# Substitution by substitution: a minibinder against VapD

The target is virulence-associated protein VapD from an unclassified Parabacteroides: MHGIYLTFEKSKNASLLKKDICRLLSNNGFKPISDTFYICHDDGLLNIFRVIQSLKENVSFKDYIRDIHAFKMEDFSSFTDIIKE

The starting design is a 94-residue minibinder: NSKSTFNFETKKGKVEIVMPPVKGNGPEASREFFKELDKNGVSIDDLLNSIKSFMKTPQQKKMMHELIDEFIEYFEKYEGDEEVIKKLEELKKN

Computed backbone of the complex, before any changes:
């Protein structure tokens, strides 16, 4: 299982760029946990390679993304629904 | 649009490969990827050049070395291609 974490620059186009980035990551097997955190439940290494390649090819994404981190994880749990009850 | 693309520089120009996300784990997960590379005329050298461009920092190298290890396992298990395995091992020296 792999995760991707992103941070973003300020942009007047932030809403559109975040939607397009979410679509890109979703098309590469990464489910959104938030705007900044995505997970792939399967082996994500090849999908990470494709995502990084695609982000590098798009100037708008390259200039908008401040940081992008990829990591391997054994498990993941979200407790957001519990704390927001 | 659930599809995504790989892009490779080849001797015949830029090649775009459209395929669904890779599913599963280990060397089996690479099978569809390598089938599509072969189908689209993307050589192992073209792939290695692309991977090398993502290996500028120690952290990037660590992640790319893990990907290279999955490819080595694939070729050891399913193709038995010693020349490709040598090229992959050589890339890991970076």
């Amino acid at each position: 299982m792999h995760g991707i974490y992103l941070t973003f620059e300020k942009s007047k186009n932030a809403s559109l760029l975040k939607k397009d980035i979410c679509r890109l990551l979703s098309n590469n097997g990464f489910k959104p946990i938030s705007d900044t955190f995505y997970i792939c439940h399967d082996d994500g290494l090849l999908n990470i390679f494709r995502v990084i390649q695609s982000l590098k090819e798009n100037v708008s994404f390259k200039d908008y993304i401040r940081d992008i981190h990829a990591f391997k994880m054994e498990d993941f749990s979200s407790f957001t629904d519990i704390i927001k009850e | 649009n659930s599809k995504s693309t790989f892009n490779f520089e080849t001797k015949k120009g830029k090649v775009e490969i459209v395929m669904p996300p890779v599913k599963g784990n280990g060397p089996e997960a690479s099978r569809e990827f390598f089938k599509e590379l072969d189908k689209n005329g993307v050589s192992i050298d073209d792939l290695l050049n692309s991977i090398k461009s993502f290996m500028k920092t120690p952290q990037q190298k660590k992640m790319m070395h893990e990907l290279i290890d999955e490819f080595i396992e694939y070729f050891e298990k399913y193709e038995g291609d010693e020349e490709v395995i040598k090229k992959l091992e050589e890339l890991k020296k970076n």

The site centres on a target helix that presents hydrophobic Leu45, Leu46 and Phe49, followed by polar Arg50, Gln53 and Glu57. Target Asn27, Asn28, Asp42 and Asp43 lie nearby. The binder meets this surface with two strands, three helices and its loops, and the starting design serves as the first lead.

All structures and outcomes here come from a structural model, so they are plausible predictions that no experiment has checked.

## P21S

Binder Pro21, in a loop, rests against target Asn28 and Gly29. Does P21S retain, exceed or fall short of the current lead's binding?

It is predicted to retain it, and the lead stays. Serine hydrogen-bonds to the backbone of target Asn27, perhaps making up for the lost proline packing.

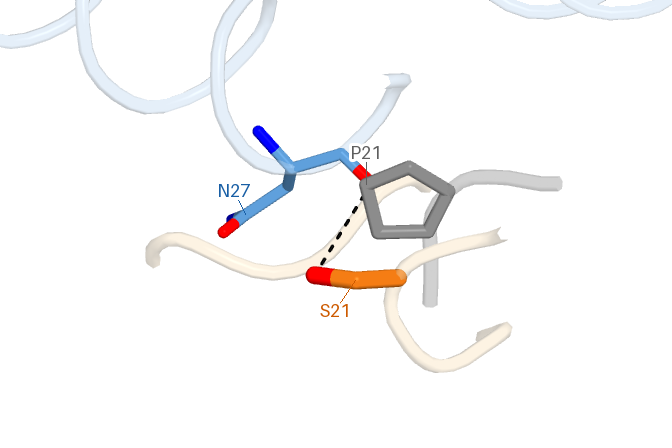
P21S by target Asn27, with the old binder laid onto the new pose (old side chain gray, new orange, target blue). Dashes in these pictures mark polar contacts in a single prediction; a bond that most other predictions lack is treated as absent in the text.

## N25H/F54Y

Binder Asn25 hydrogen-bonds to the backbone of target Asp43, while binder Phe54 covers target Phe49, Ile52 and Gln53. What is your best estimate: does N25H/F54Y strengthen, weaken or preserve binding?

It preserves it, by this prediction, and is not adopted. Histidine finds the backbone of target His41 instead, and tyrosine keeps phenylalanine's partners, so the exchange looks even.

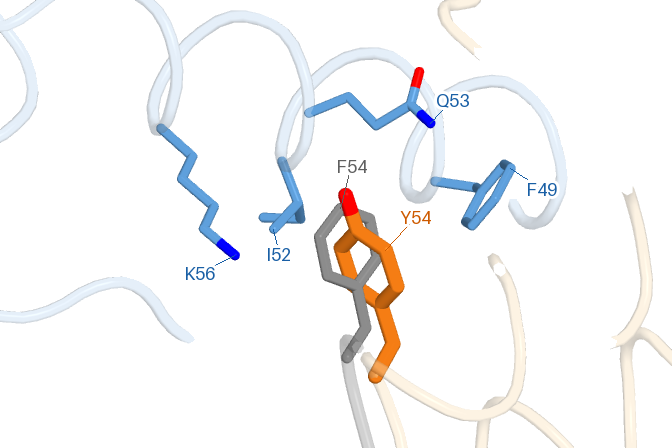
F54Y with target Phe49, Ile52, Gln53 and Lys56.

## I51V

Ile51, in the binder's second helix, touches target Phe49. Is binding stronger or weaker with I51V?

Neither: it is modelled as about equal, leaving the lead unchanged. Valine still reaches target Phe49, so the extra carbon seems dispensable.

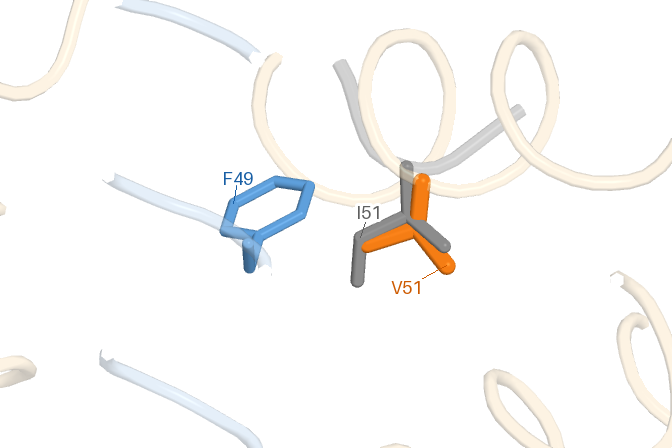
I51V beside target Phe49.

## F8Q/P21L

Phe8, on the binder's first strand, leans on target Phe49, and binder Pro21 on target Asn28 and Gly29. Does F8Q/P21L bind less or more avidly than the current lead?

Less avidly, the model predicts. Glutamine makes no lasting contact, leucine meets target Asn27 and Asn28, and the pose shifts. Losing hydrophobic cover over target Phe49 is a plausible cause, though either substitution could contribute.

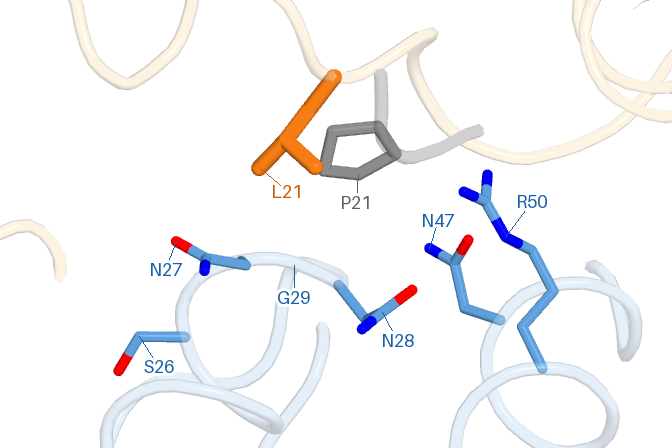
P21L near target Asn27, Asn28, Gly29 and Arg50.

## V22I

Binder Val22 touches target Leu46, and its backbone hydrogen-bonds to target Asn47. What affinity change is expected for V22I?

None to speak of is predicted, so valine stays. Isoleucine repeats both interactions, and its added carbon finds no new partner.

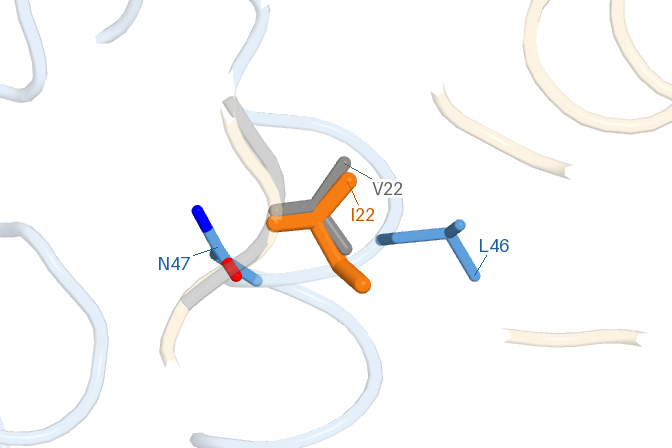
V22I with target Leu46 and Asn47.

## P21V/L67W

Binder Pro21 lies on target Asn28 and Gly29, and Leu67, in the binder's third helix, nestles among target Leu45, Leu46 and Phe49. Does P21V/L67W match, exceed or fall short of the current lead?

Its predicted binding falls short. Valine keeps only target Asn28. Tryptophan keeps all three partners, but binder Leu47 and Ile51 lose target Phe49, suggesting that the big ring crowds its neighbours.

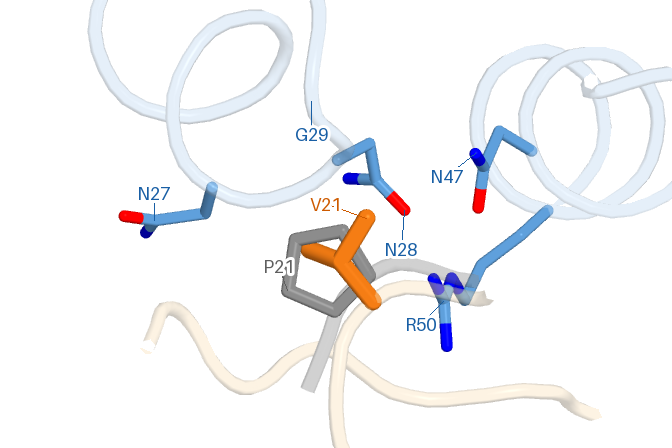
P21V near target Asn27, Asn28 and Gly29.

## N1V/F71Y

Binder Asn1 has no stable contact, while binder Phe71 sits on target Leu46. Would you estimate that N1V/F71Y strengthens, weakens or preserves binding?

It weakens it, by the model's estimate. Valine grazes target Arg23, tyrosine stays on target Leu46, and binder Phe8 loses target Phe49. A hydroxyl may suit this greasy spot poorly, but the pair leaves the cause open.

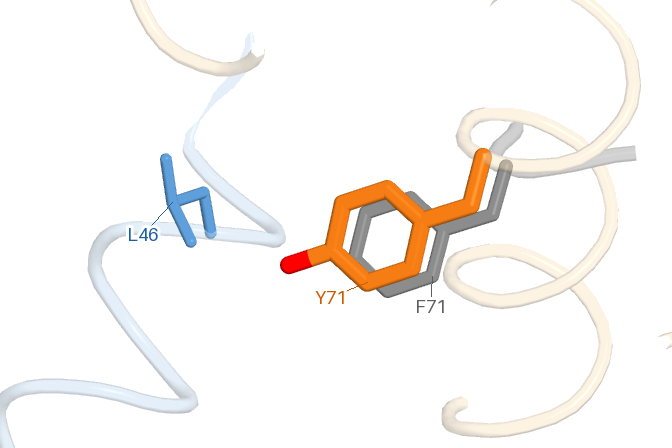
F71Y against target Leu46.

## K14Y/F54W

Binder Lys14 forms a salt bridge with target Glu57, and binder Phe54 lies across target Phe49, Ile52 and Gln53. Which word fits K14Y/F54W binding, stronger or weaker?

Weaker, as modelled. Tyrosine offers target Glu57 only a neutral hydrogen bond, and tryptophan gains no partners. The lost charge pair or the added bulk could be responsible.

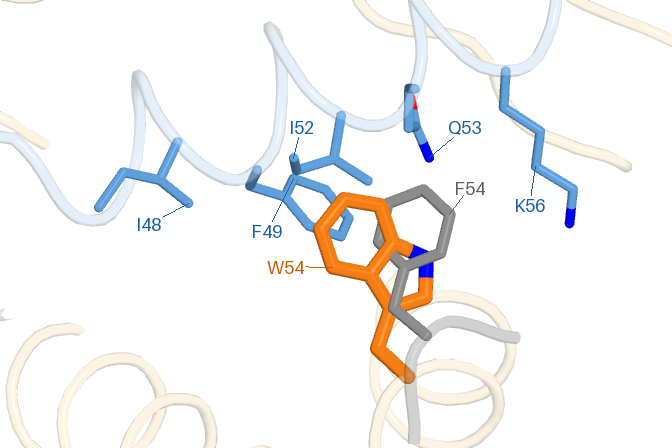
F54W with target Ile48, Phe49, Ile52, Gln53 and Lys56.

## P20V/F71D

The backbone of binder Pro20 hydrogen-bonds to target Arg50, and binder Phe71 covers target Leu46. Is P20V/F71D a less or more avid binder than the current lead?

Less avid, by prediction. Valine loses contact, aspartate hydrogen-bonds to the backbone of target Leu45, and the pose moves. A charge is probably a poor replacement for a ring on leucine, and the loop may also miss proline's rigidity.

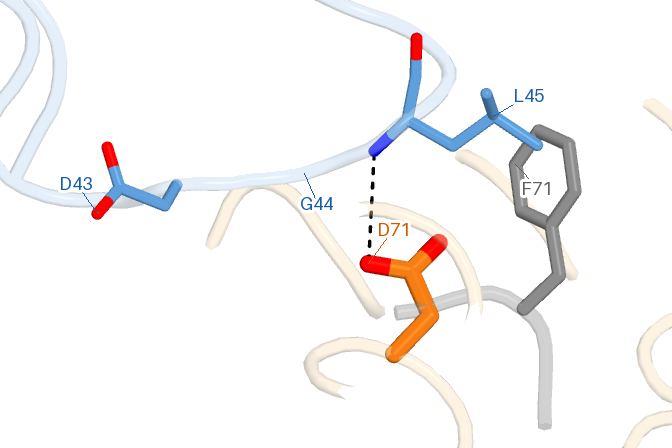
F71D near target Asp43, Gly44 and Leu45, with the old binder laid onto the new pose.

## N7D/E66I

Binder Asn7 makes a backbone hydrogen bond to target Gln53, and binder Glu66 just brushes target Leu45 and Lys72. What should N7D/E66I do to affinity?

A decrease is expected. The backbone bond survives and isoleucine settles on target Leu45, so the contacts explain little. Aspartate's charge near target Glu57 is one possible cost.

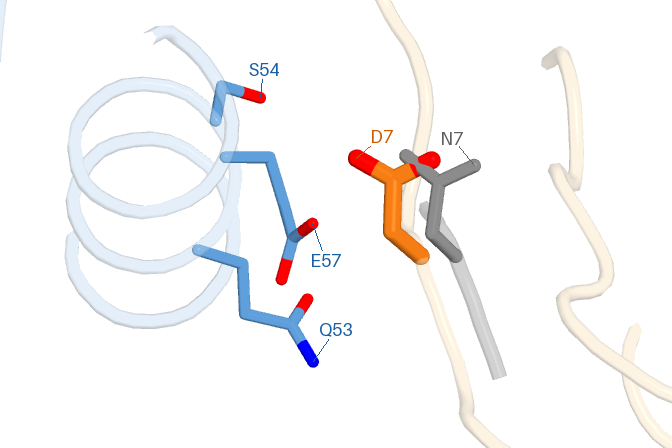
N7D with target Gln53, Ser54 and Glu57.

## E66F/F71E

Binder Glu66 only skims target Leu45 and Lys72, whereas binder Phe71 rests on target Leu46. Does E66F/F71E retain, exceed or fall short of the current lead's binding?

It falls short in the model. The new ring meets target Lys72, glutamate lies against target Leu45 and Leu46, and the binder shifts. A charge on these leucines may again be costly.

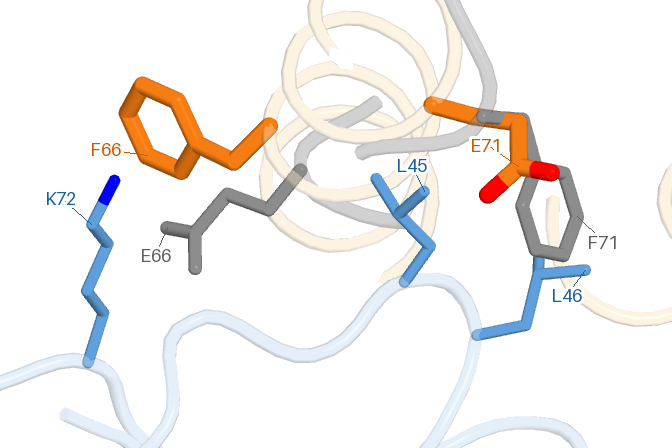
F71E and E66F with target Leu45, Leu46 and Lys72, the old binder laid onto the new pose.

## F6V

Phe6, on the binder's first strand, contacts target Leu46, Phe49 and Arg50. What is your estimate for F6V: is binding strengthened, weakened or preserved?

Strengthened, the model says, and this candidate becomes the current lead. Valine touches target Arg50 and Gln53, while binder Val22 gains a backbone-to-backbone hydrogen bond with target Asn27. Valine suits strands, and its smaller size may let the neighbouring loop settle differently.

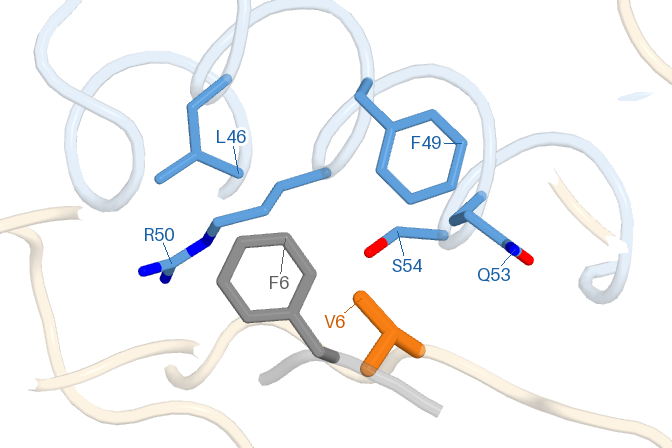
F6V among target Leu46, Phe49, Arg50, Gln53 and Ser54.

## F54Y

In the lead, which now carries F6V, binder Phe54 still spans target Phe49, Ile52 and Gln53. Is binding stronger or weaker with F54Y alone?

Neither: the prediction is about equal, so phenylalanine stays. Tyrosine adds a hydrogen bond to target Gln53, but binder Phe8 loses target Phe49, and the effects may cancel.

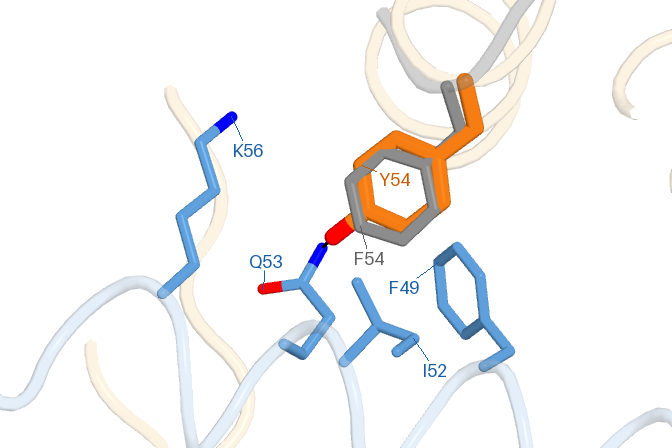
F54Y beside target Phe49, Ile52, Gln53 and Lys56.

## L67Y

Binder Leu67 sits between target Leu45, Leu46 and Phe49. Does L67Y bind less or more avidly than the current lead?

Far less avidly, according to the model. Tyrosine trades target Leu46 for Ile48, and binder Met63 and Glu66 both lose target Leu45. As with the earlier tryptophan, a large ring seems to disturb the surrounding packing, and here the substitution stands alone.

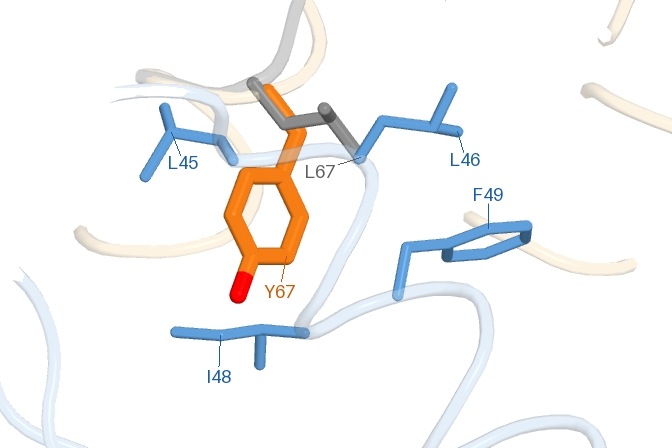
L67Y among target Leu45, Leu46, Ile48 and Phe49.

## S2A

Ser2, in the binder's N-terminal loop, touches target Arg23. What is the expected affinity change for S2A?

Essentially none is predicted, and serine stays. Alanine contacts target Asp20, Arg23 and Leu24, but a methyl group probably buries too little surface to matter.

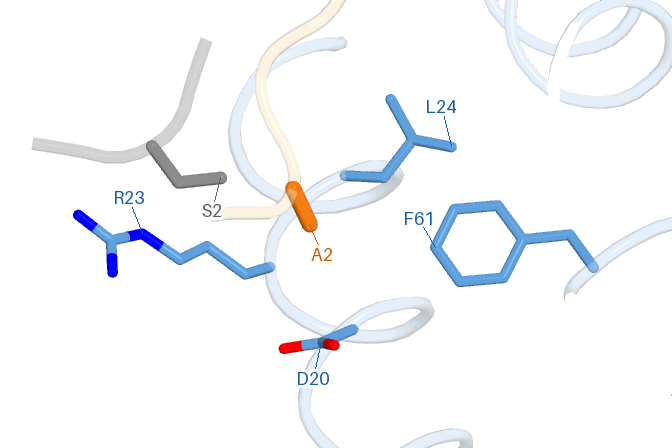
S2A near target Asp20, Arg23 and Leu24, with the old binder laid onto the new pose.

## L47Y/M63F

Binder Leu47 touches target Phe49, and binder Met63 reaches target Leu45, Ile48 and Ala70. Does L47Y/M63F match, exceed or fall short of the current lead?

Its computed binding falls short. Tyrosine keeps target Phe49, but phenylalanine misses target Ala70, and binder Lys14 loses its salt bridge. Rigid rings may fit here less well than aliphatic chains.

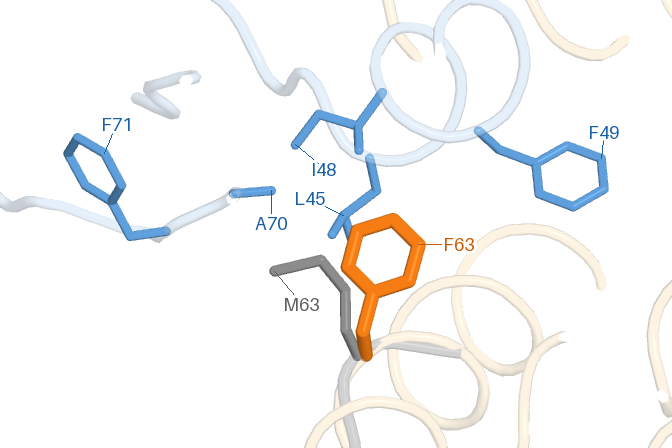
M63F with target Leu45, Ile48, Phe49, Ala70 and Phe71.

## N7K/E66Y

In the current lead, binder Asn7 bonds to target Gln53 through its backbone and touches target Glu57, while binder Glu66 lies on target Leu45. Would you expect N7K/E66Y to strengthen, weaken or preserve binding?

It weakens it, by this prediction. The new lysine pairs with target Glu57 as binder Lys14 lets go, so one salt bridge merely replaces another. Tyrosine adds target Lys72, but this is another pair with a bulky residue at 66 to lose ground.

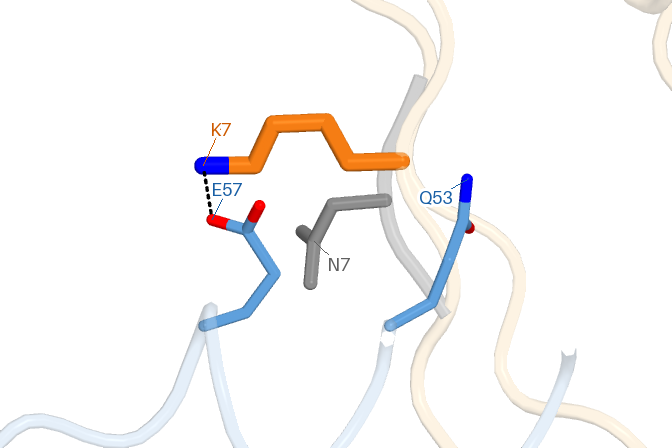
N7K with target Gln53 and Glu57.

## E66D

Binder Glu66 rests against target Leu45. Stronger or weaker binding for E66D?

Neither, as computed, and the lead stands. The shorter aspartate hardly reaches target Leu45, suggesting that this contact contributes little.

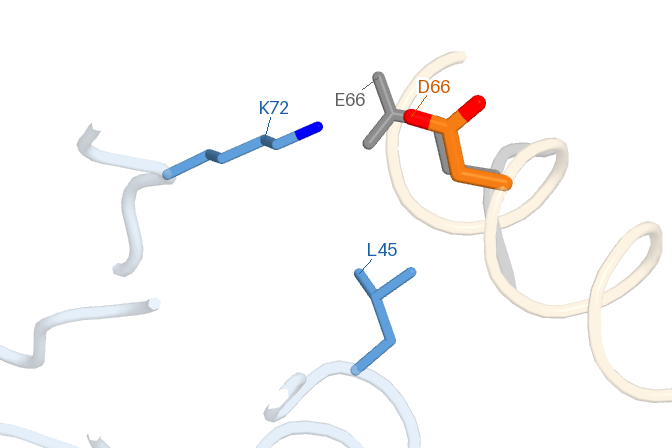
E66D near target Leu45 and Lys72.

## K3Y/N25K

In the current lead, binder Lys3 only grazes target Asn27, and binder Asn25 no longer holds a stable contact. Does K3Y/N25K bind less or more avidly?

More avidly, the model predicts, and it takes the lead. Tyrosine lies across target Asp20, Arg23 and Leu24, while the new lysine forms a salt bridge with target Asp42. Two mostly idle loop positions now engage the target, and either or both may explain the gain.

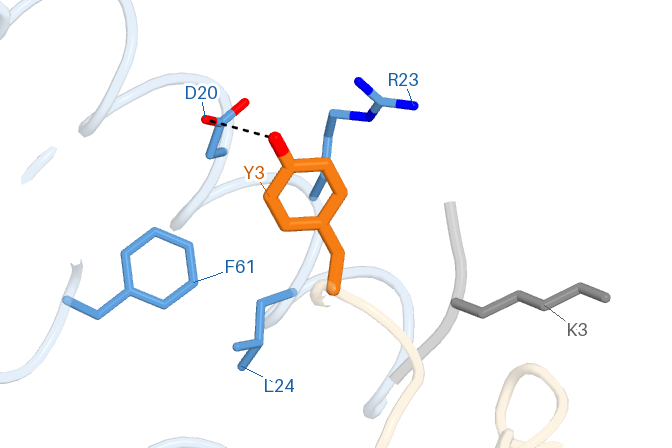
K3Y with target Asp20, Arg23 and Leu24, the old binder laid onto the new pose.

## The resulting design

The best design carries K3Y/F6V/N25K: NSYSTVNFETKKGKVEIVMPPVKGKGPEASREFFKELDKNGVSIDDLLNSIKSFMKTPQQKKMMHELIDEFIEYFEKYEGDEEVIKKLEELKKN

It is predicted to bind far better than the starting design, and the model is confident in its interface.

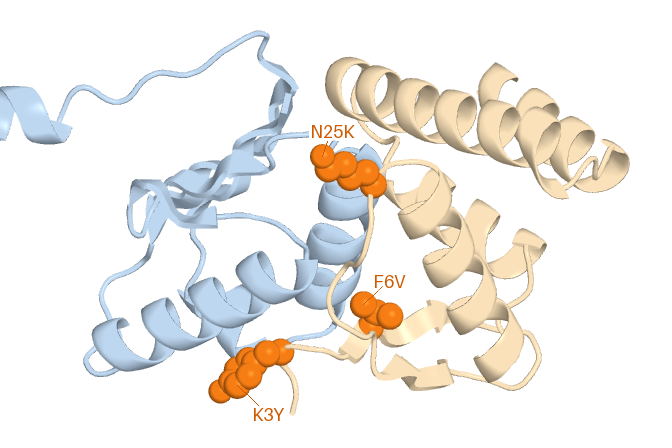
The final complex, target pale blue and binder pale orange, with side chains changed from the start as orange spheres.

## What VapD wants from a binder

The predictions favor a snug hydrophobic cover over target Leu45, Leu46 and Phe49, supplied by binder Phe8, Phe33, Leu47, Ile51, Phe54 and Phe71, with aliphatic Leu67 in the middle and Met63 alongside. Valine is tolerated at binder position 51, and tyrosine at 54.

Around that core, they favor a small valine at binder position 6, and backbone hydrogen bonds from binder Thr5, Asn7, Pro20 and Val22 to target Ser54, Gln53, Arg50 and Asn27, respectively. Binder Lys14 complements target Glu57. An aromatic ring at binder position 3 and a lysine at 25, facing target Asp42, are favored as a pair.

The clearest thing to avoid is a large ring at binder position 67. The predictions also lean against polar or charged replacements for binder Phe8 and Phe71, added bulk at 47, 63 and 66, and charge at 7, although each of these was seen only alongside a second substitution.